# Reshaping a minibinder for plastocyanin

Our target is chloroplast plastocyanin from green plants, a small copper protein that carries electrons in photosynthesis. The site we are looking at combines a short helical stretch with neighboring loops, and offers both acidic side chains and nonpolar surface.

The target sequence is: MKATLRAPASRASAVRPVASLKAAAQRVASVAGVSVASLALTLAAHADATVKLGADSGALEFVPKTLTIKSGETVNFVNNAGFPHNIVFDEDAIPSGVNADAISRDDYLNAPGETYSVKLTAAGEYGYYCEPHQGAGMVGKIIVQ

We start from this 76-residue minibinder: SRKKEMLLELARAYYDAVADENGNLSREDFERYLDEFGDMVEELRRNDPDYNFSDRDILFMLLTFESYYIKARLRQ

Every structure here is a model, and every effect on binding is predicted by scoring those models, not measured.

At the outset, binder helix 3 makes most of the contacts. Its Arg56 forms a salt bridge with target Glu131, as does Lys4 from helix 1. Binder Leu59, Phe60 and Leu63 cover the target's Pro84, Tyr108, Glu131 and Pro132. Farther along, binder Ile70, Lys71 and Leu74 rest against target Leu60, Ala136 and Gly58–Ala59, respectively.

We build each candidate on the best design so far, which we call the working design, and compare the two. Mutations always refer to the binder.

## Lys4Glu/Leu74Val

Lys4Glu/Leu74Val is strongly disfavored by the calculation. It yields no reliable bound structure, so we reason from the old contacts. Glutamate would put a negative charge beside target Glu131, where lysine makes a salt bridge, and valine has less reach toward target Gly58 and Ala59. Either could hurt.

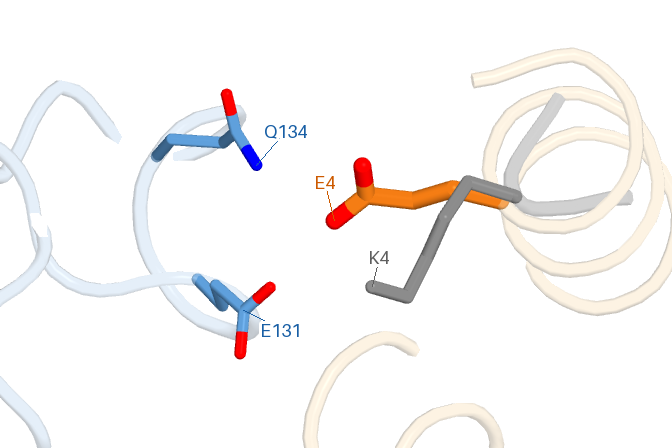
Lys4Glu overlaid on the earlier pose, with the old side chain gray, the new one orange, and target Glu131 and Gln134 blue. The close-ups each come from a single predicted structure, whose polar contacts are dashed; the discussion ignores those that don't recur across predictions.

## Leu63Val/Ser67Trp/Lys71Trp

With Leu63Val/Ser67Trp/Lys71Trp, computed binding goes down sharply, and the binder's placement becomes uncertain. Valine shortens the side chain lying on target Pro84, Tyr108 and Pro132. Meanwhile, tryptophans replace a serine that grazes target His133 and a lysine resting on target Ala136, possibly crowding that end of the site.

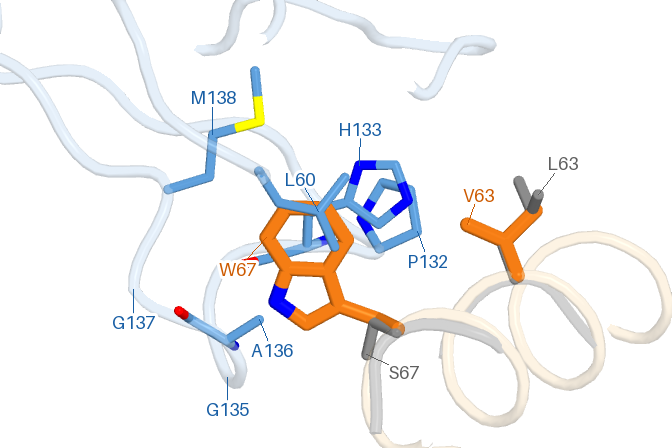
Leu63Val and Ser67Trp overlaid on the earlier pose, near target Leu60, Pro132, His133 and Ala136.

## Lys4Arg/Thr64Ala/Lys71Ala

Lys4Arg/Thr64Ala/Lys71Ala is predicted to be very damaging, and no dependable complex emerges. Arginine preserves the charge facing target Glu131, and binder Thr64 only brushes target Pro132. Stripping Lys71 of its contact with target Ala136 is a plausible cause, though we cannot separate the three mutations.

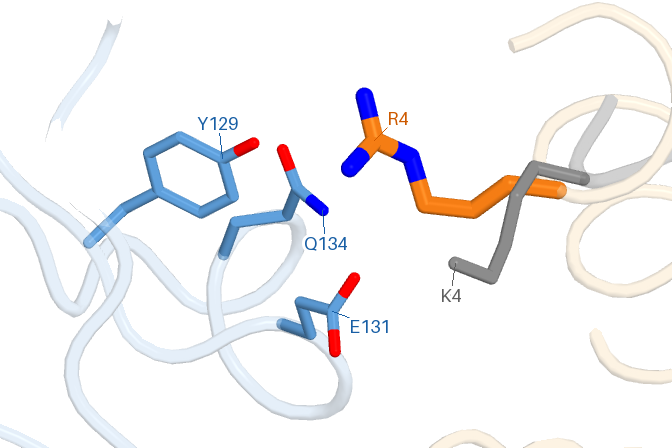
Lys4Arg overlaid on the earlier pose, beside target Tyr129, Glu131 and Gln134.

## Lys4Tyr/Leu63Val

Lys4Tyr/Leu63Val is far inferior by the score, again without a trustworthy pose. Uncharged tyrosine cannot maintain the salt bridge to target Glu131. Valine, which branches close to the backbone, may fall short of the target rings that leucine reaches.

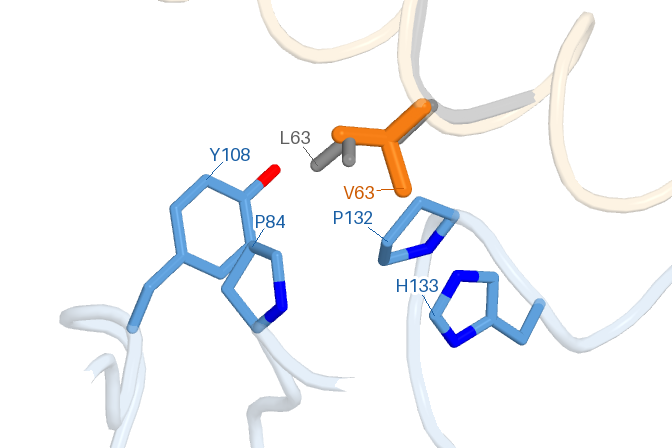
Leu63Val overlaid on the earlier pose, among target Pro84, Tyr108, Pro132 and His133.

## Phe60Ile/Ser67Trp

For Phe60Ile/Ser67Trp, computed binding drops steeply and the docking is unresolved. Isoleucine stays nonpolar but changes the shape presented to target Glu131 and Pro132. Tryptophan at binder position 67 has now appeared in two losing candidates, suggesting limited room beside target His133.

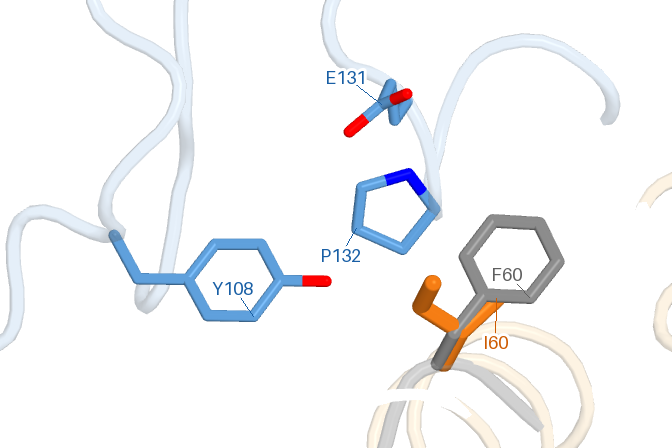
Phe60Ile overlaid on the earlier pose, next to target Tyr108, Glu131 and Pro132.

## Lys4Tyr/Leu63Trp

The pair Lys4Tyr/Leu63Trp is heavily disfavored by the calculation, which cannot place the binder convincingly. The charge opposite target Glu131 is gone again, and this time the side chain against target Pro84, Tyr108 and Pro132 grows. Since both Leu63 replacements here and above have partners, its preferred size remains open.

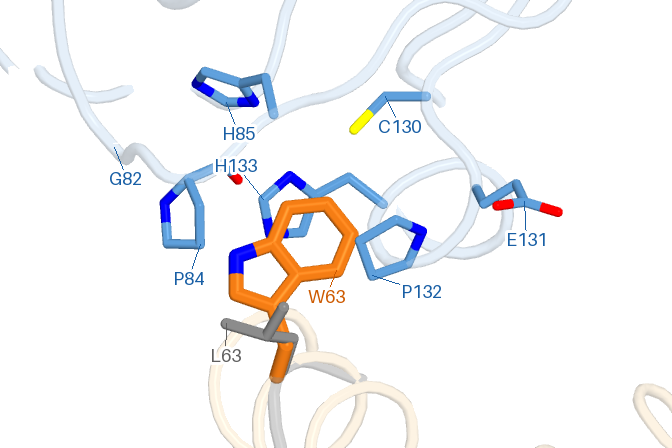
Leu63Trp overlaid on the earlier pose, near target Pro84, His85, Pro132 and His133.

## Lys4Arg/Phe60Leu

Lys4Arg/Phe60Leu is predicted to be highly advantageous, and it becomes the working design. The pose shifts. Binder Arg4 keeps the salt bridge to target Glu131, packs against that residue and adds a hydrogen bond to target Tyr129. This suits arginine's broad charged tip, which can engage several partners.

Binder Leu60 touches the same target Glu131 and Pro132 as phenylalanine, so the ring is dispensable. Because Lys4Arg also appears in an earlier losing candidate, we credit the pair.

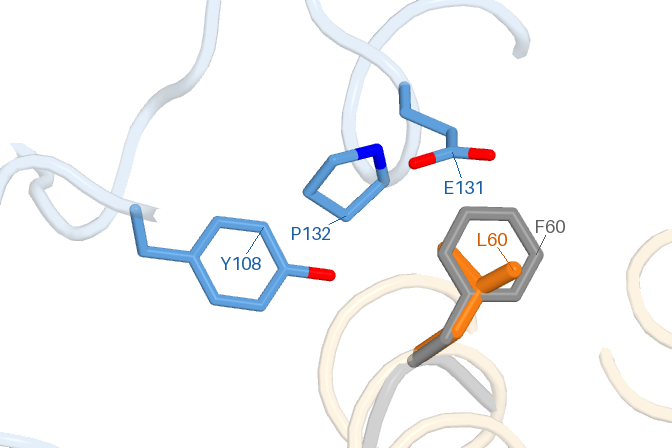
Phe60Leu, with the old binder overlaid on the new pose, by target Tyr108, Glu131 and Pro132.

## Arg12Lys/Leu59Asn/Glu66Ala

Under Arg12Lys/Leu59Asn/Glu66Ala, computed binding falls a long way, leaving no credible complex. In the working design, binder Arg12 skims target Gly135, Leu59 lies on target Tyr108, and Glu66 forms a salt bridge with Arg6 in the target's N-terminal stretch. Alanine cannot make that bridge, and the short asparagine may cover the tyrosine poorly.

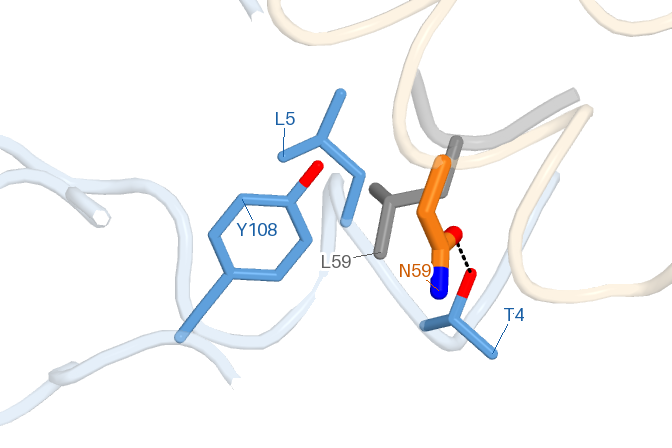
Leu59Asn with target Thr4, Leu5 and Tyr108.

## Asp35Val/Asp39Gln/Arg56Tyr

Asp35Val/Asp39Gln/Arg56Tyr scores as greatly inferior, and its pose is uncertain. Helix 2 gives up two negative charges near target Lys2, including the salt bridge from Asp39. Binder Arg56 may matter more, since it bridges to target Glu131, hydrogen-bonds to the backbone of target Asp106 and leans on target Tyr108. Tyrosine could supply packing, but not the charge.

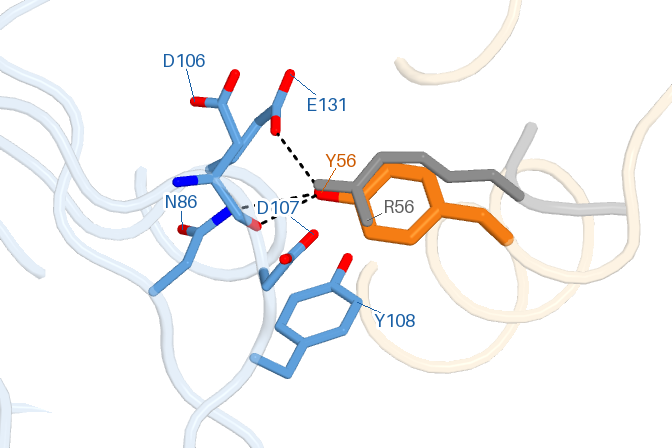
Arg56Tyr near target Asp106, Asp107, Tyr108 and Glu131.

## Leu63Met/Glu66Tyr

Leu63Met/Glu66Tyr is predicted to do severe damage, with no well-defined binding mode. Methionine offers target Pro84, Tyr108 and Pro132 a more flexible chain than leucine, and tyrosine cannot keep the salt bridge with target Arg6. Either change might be responsible.

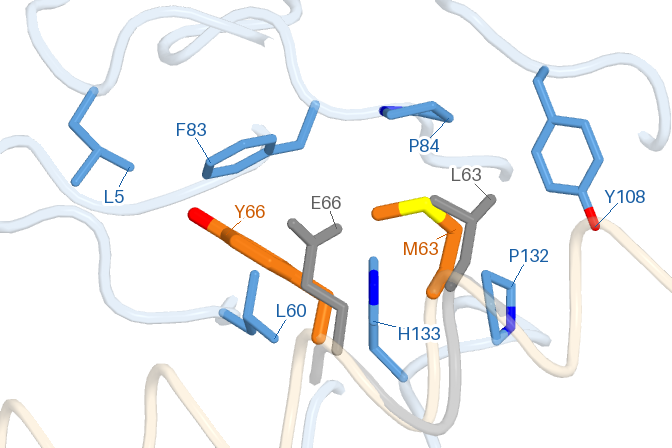
Leu63Met and Glu66Tyr near target Leu5, Phe83, Pro84, Tyr108 and Pro132.

## Leu59Phe/Tyr68Asp

Leu59Phe/Tyr68Asp sends computed binding far down, and the model settles on no reliable arrangement. Phenylalanine brings extra bulk against target Tyr108. Aspartate removes the ring lying on target Gly135, perhaps a real loss, because glycine leaves its backbone exposed for a flat side chain to cover.

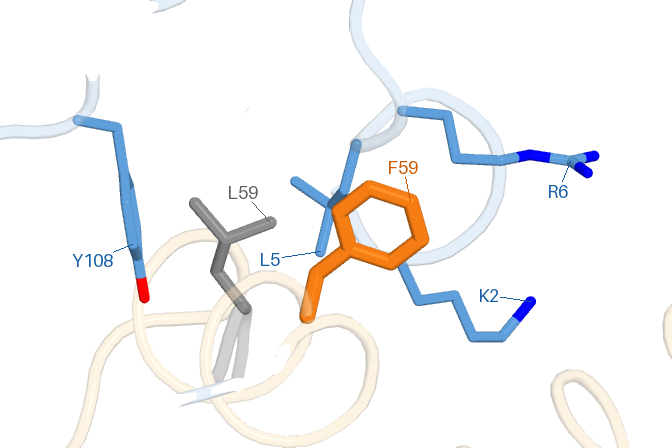
Leu59Phe overlaid on the earlier pose, with target Lys2, Leu5, Arg6 and Tyr108.

## Leu34Phe/Arg56Glu

Leu34Phe/Arg56Glu is disfavored by a wide margin in the calculation. Here we do have a pose, a shifted one, in which binder Glu56 holds no steady contact with the target. Repulsion from target Asp106 and Glu131 is a likely explanation. Binder Phe34 now reaches target Lys22, and Ile70 picks up target Phe83, but these additions do not compensate.

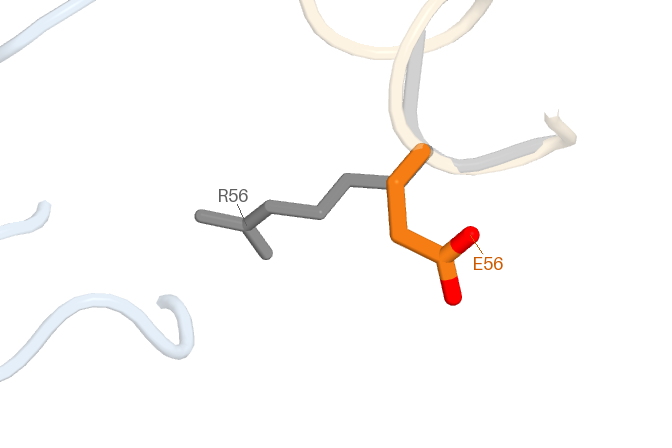
Arg56Glu, with the old binder overlaid on the new pose and no target residue close enough to draw.

## Leu34Ile/Thr64Ala

With Leu34Ile/Thr64Ala, computed binding goes up, and we carry both mutations forward. Locally, the contacts do not explain the gain. Binder residue 34 loses its faint touch on target Arg6, while residue 64 exchanges a hydrogen bond to the backbone of target Pro132 for a glancing contact.

The pose shifts, however, and binder Lys71 gains a hydrogen bond to the backbone of target Ala136. Alanine may let the helix settle differently. That reading fits the earlier losing candidate with Thr64Ala, which lacks Lys71.

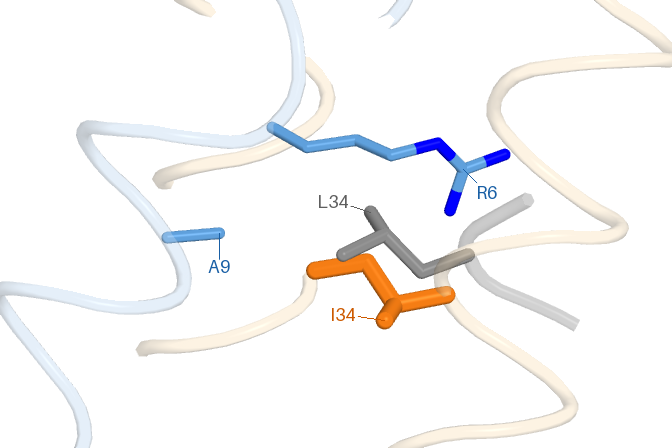
Leu34Ile beside target Arg6 and Ala9.

## Asp39Gln/Leu63Trp

Asp39Gln/Leu63Trp is much inferior by the score. Binder residue 39, by now only grazing target Lys2, loses that contact. Trp63 still touches target Pro84, Tyr108 and Pro132, but neighboring binder Leu59 comes off Tyr108. The larger ring may therefore be displacing useful packing.

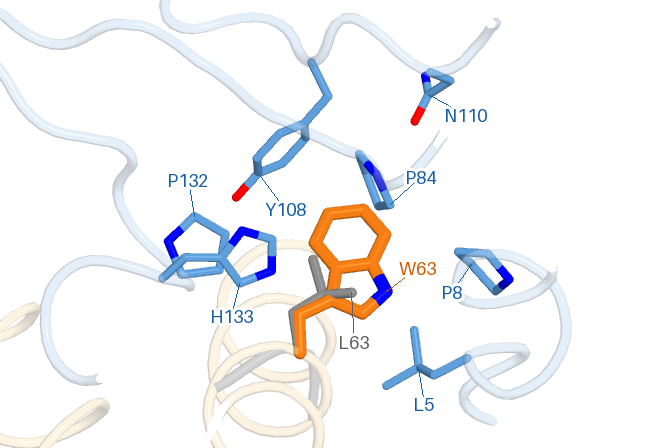
Leu63Trp among target Pro84, Tyr108, Pro132 and His133.

## Asp57Glu/Leu59Glu/Met61Gly

Asp57Glu/Leu59Glu/Met61Gly is favored by the calculation and gives us a new working design. Binder positions 57 and 61 make no steady target contact before or after. Glu59 rests on target Tyr108 as leucine does, presumably through the carbon portion of its side chain.

As the pose shifts, binder Arg4 and Arg56 both gain salt bridges to target Asp106. These may outweigh the losses: Arg4's hydrogen bond to target Tyr129, and the packing of binder Leu8 and Leu62 on target Gln134 and Leu5, respectively. We cannot tell which mutation drives the shift.

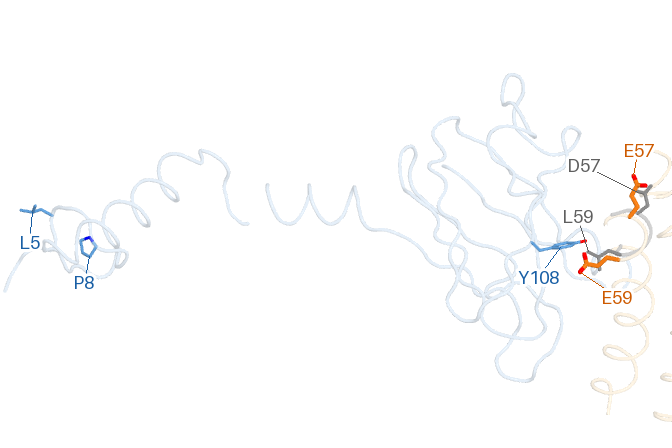
Leu59Glu and Asp57Glu with target Leu5, Pro8 and Tyr108.

## Leu8Val/Leu63Met/Leu74Phe

Leu8Val/Leu63Met/Leu74Phe is predicted to be deeply damaging. Binder Val8 loses leucine's light contact with target Glu131 and Gln134, Met63 keeps the same partners, and Phe74 extends to target Ser57. In the shifted pose, binder Ile70 also meets target Phe83, but Arg56 loses its bridge to target Asp106. Added packing at one end of helix 3 appears to be a poor trade for that charge pair at the other.

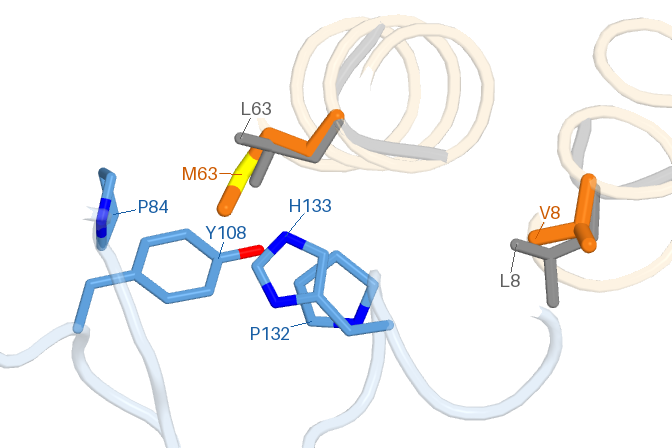
Leu63Met and Leu8Val, with the old binder overlaid on the new pose, and target Pro84, Tyr108, Pro132 and His133.

## Glu59Ala/Ile70Val

Glu59Ala/Ile70Val lowers computed binding, though less drastically. Binder Ala59 no longer holds on to target Tyr108, while Val70 retains target Leu60 and adds target Phe83. The pose moves, and binder Arg56 and Tyr68 gain packing on target Asp106 and Ala136, respectively. The uncovered tyrosine is the clearest loss and may explain the decline.

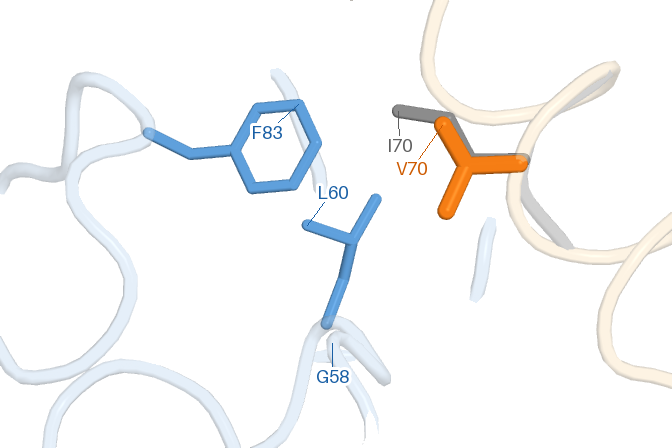
Ile70Val beside target Gly58, Leu60 and Phe83.

## Arg56Tyr/Leu60Lys/Ile70Glu

The combination Arg56Tyr/Leu60Lys/Ile70Glu is strongly disfavored by the calculation and has no convincing bound structure. Tyrosine removes the charge paired with target Asp106. Lysine replaces the binder leucine on target Glu131 and Pro132, and glutamate replaces the isoleucine on target Leu60. Burying charges against nonpolar surface usually costs energy, so all three are suspects.

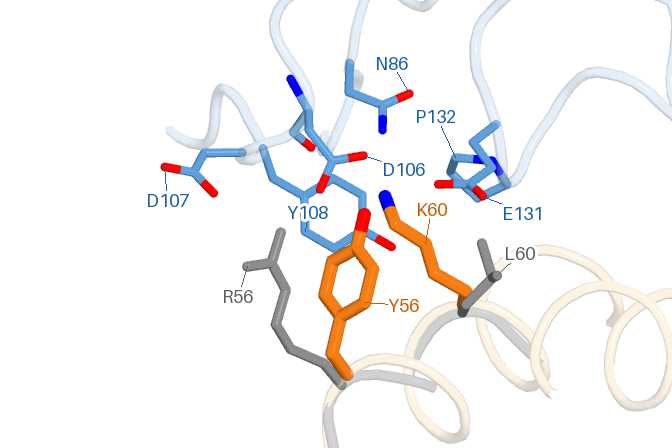
Arg56Tyr and Leu60Lys overlaid on the earlier pose, near target Asp106, Tyr108, Glu131 and Pro132.

## Ala64Val/Ser67Met

For Ala64Val/Ser67Met, computed binding goes down substantially, even though both side chains touch more of the target. Binder Val64 packs on target Pro132, and Met67 spreads from target His133 to Leu60, Gly135 and Ala136.

The pose shifts, bringing binder Ile70 onto target Phe83. But binder Arg4 and Arg56 both lose their bridges to target Asp106, and Tyr68 leaves target Gly135. The extra bulk probably levers the helix out of position.

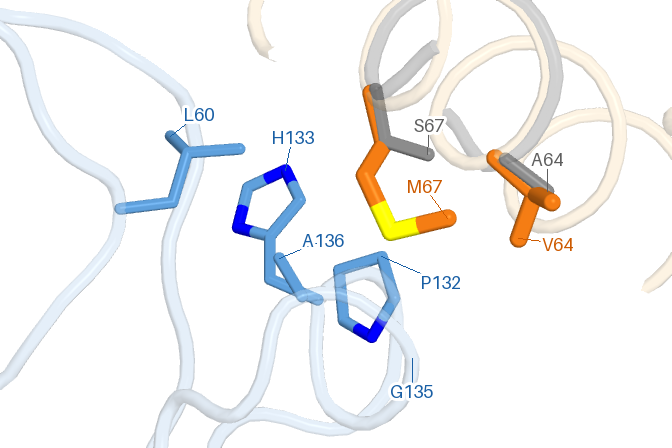
Ser67Met and Ala64Val, with the old binder overlaid on the new pose, by target Leu60, Pro132, His133, Gly135 and Ala136.

## The resulting design

The best design overall carries Lys4Arg/Leu34Ile/Asp57Glu/Leu59Glu/Phe60Leu/Met61Gly/Thr64Ala. It is far superior to the start by the score, and its interface is predicted with confidence.

Its sequence is: SRKREMLLELARAYYDAVADENGNLSREDFERYIDEFGDMVEELRRNDPDYNFSDREIELGLLAFESYYIKARLRQ

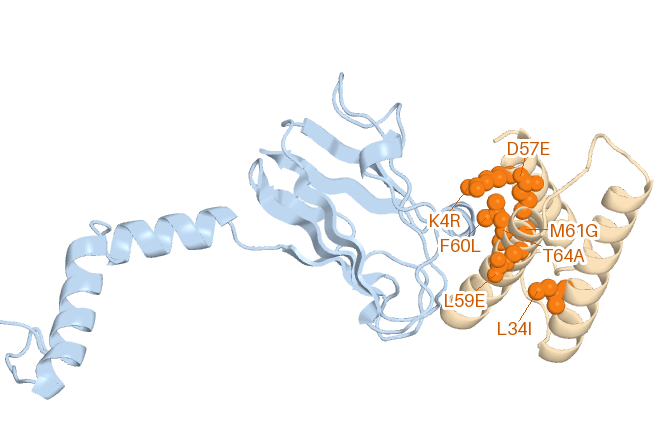
The final complex, with the target pale blue, the binder pale orange and the side chains that differ from the start as orange spheres.

## What this target wants from a binder

Because the mutations come in groups, we are reading patterns across candidates. First, the predictions favor positive charge facing the target's acidic patch. Binder Arg4 bridges to target Asp106 and Glu131, and Arg56 to Asp106. Every candidate with tyrosine or glutamate at either position fares badly.

Next, they favor moderate nonpolar side chains along helix 3. Binder Leu60 covers target Glu131 and Pro132, Leu63 covers target Pro84, Tyr108 and Pro132, Ile70 meets target Leu60, and Leu74 meets target Gly58 and Ala59. No candidate that replaces Leu63 comes out ahead. At binder position 59, leucine and glutamate both reach target Tyr108, whereas alanine does not.

Near target Pro132 and His133, the models prefer small residues, alanine at binder position 64 and serine at 67. Just beyond, binder Tyr68 lies on target Gly135, while Arg12 and Lys71 hydrogen-bond to the backbone of target Gly135 and Ala136, respectively.

Finally, the predictions argue against adding bulk merely to gain contacts. Larger side chains at binder positions 63, 67 and 74 appear only in losing candidates, as does new packing on target Phe83. What they favor is a close-lying helix that leaves both arginines within reach of the target's acidic residues.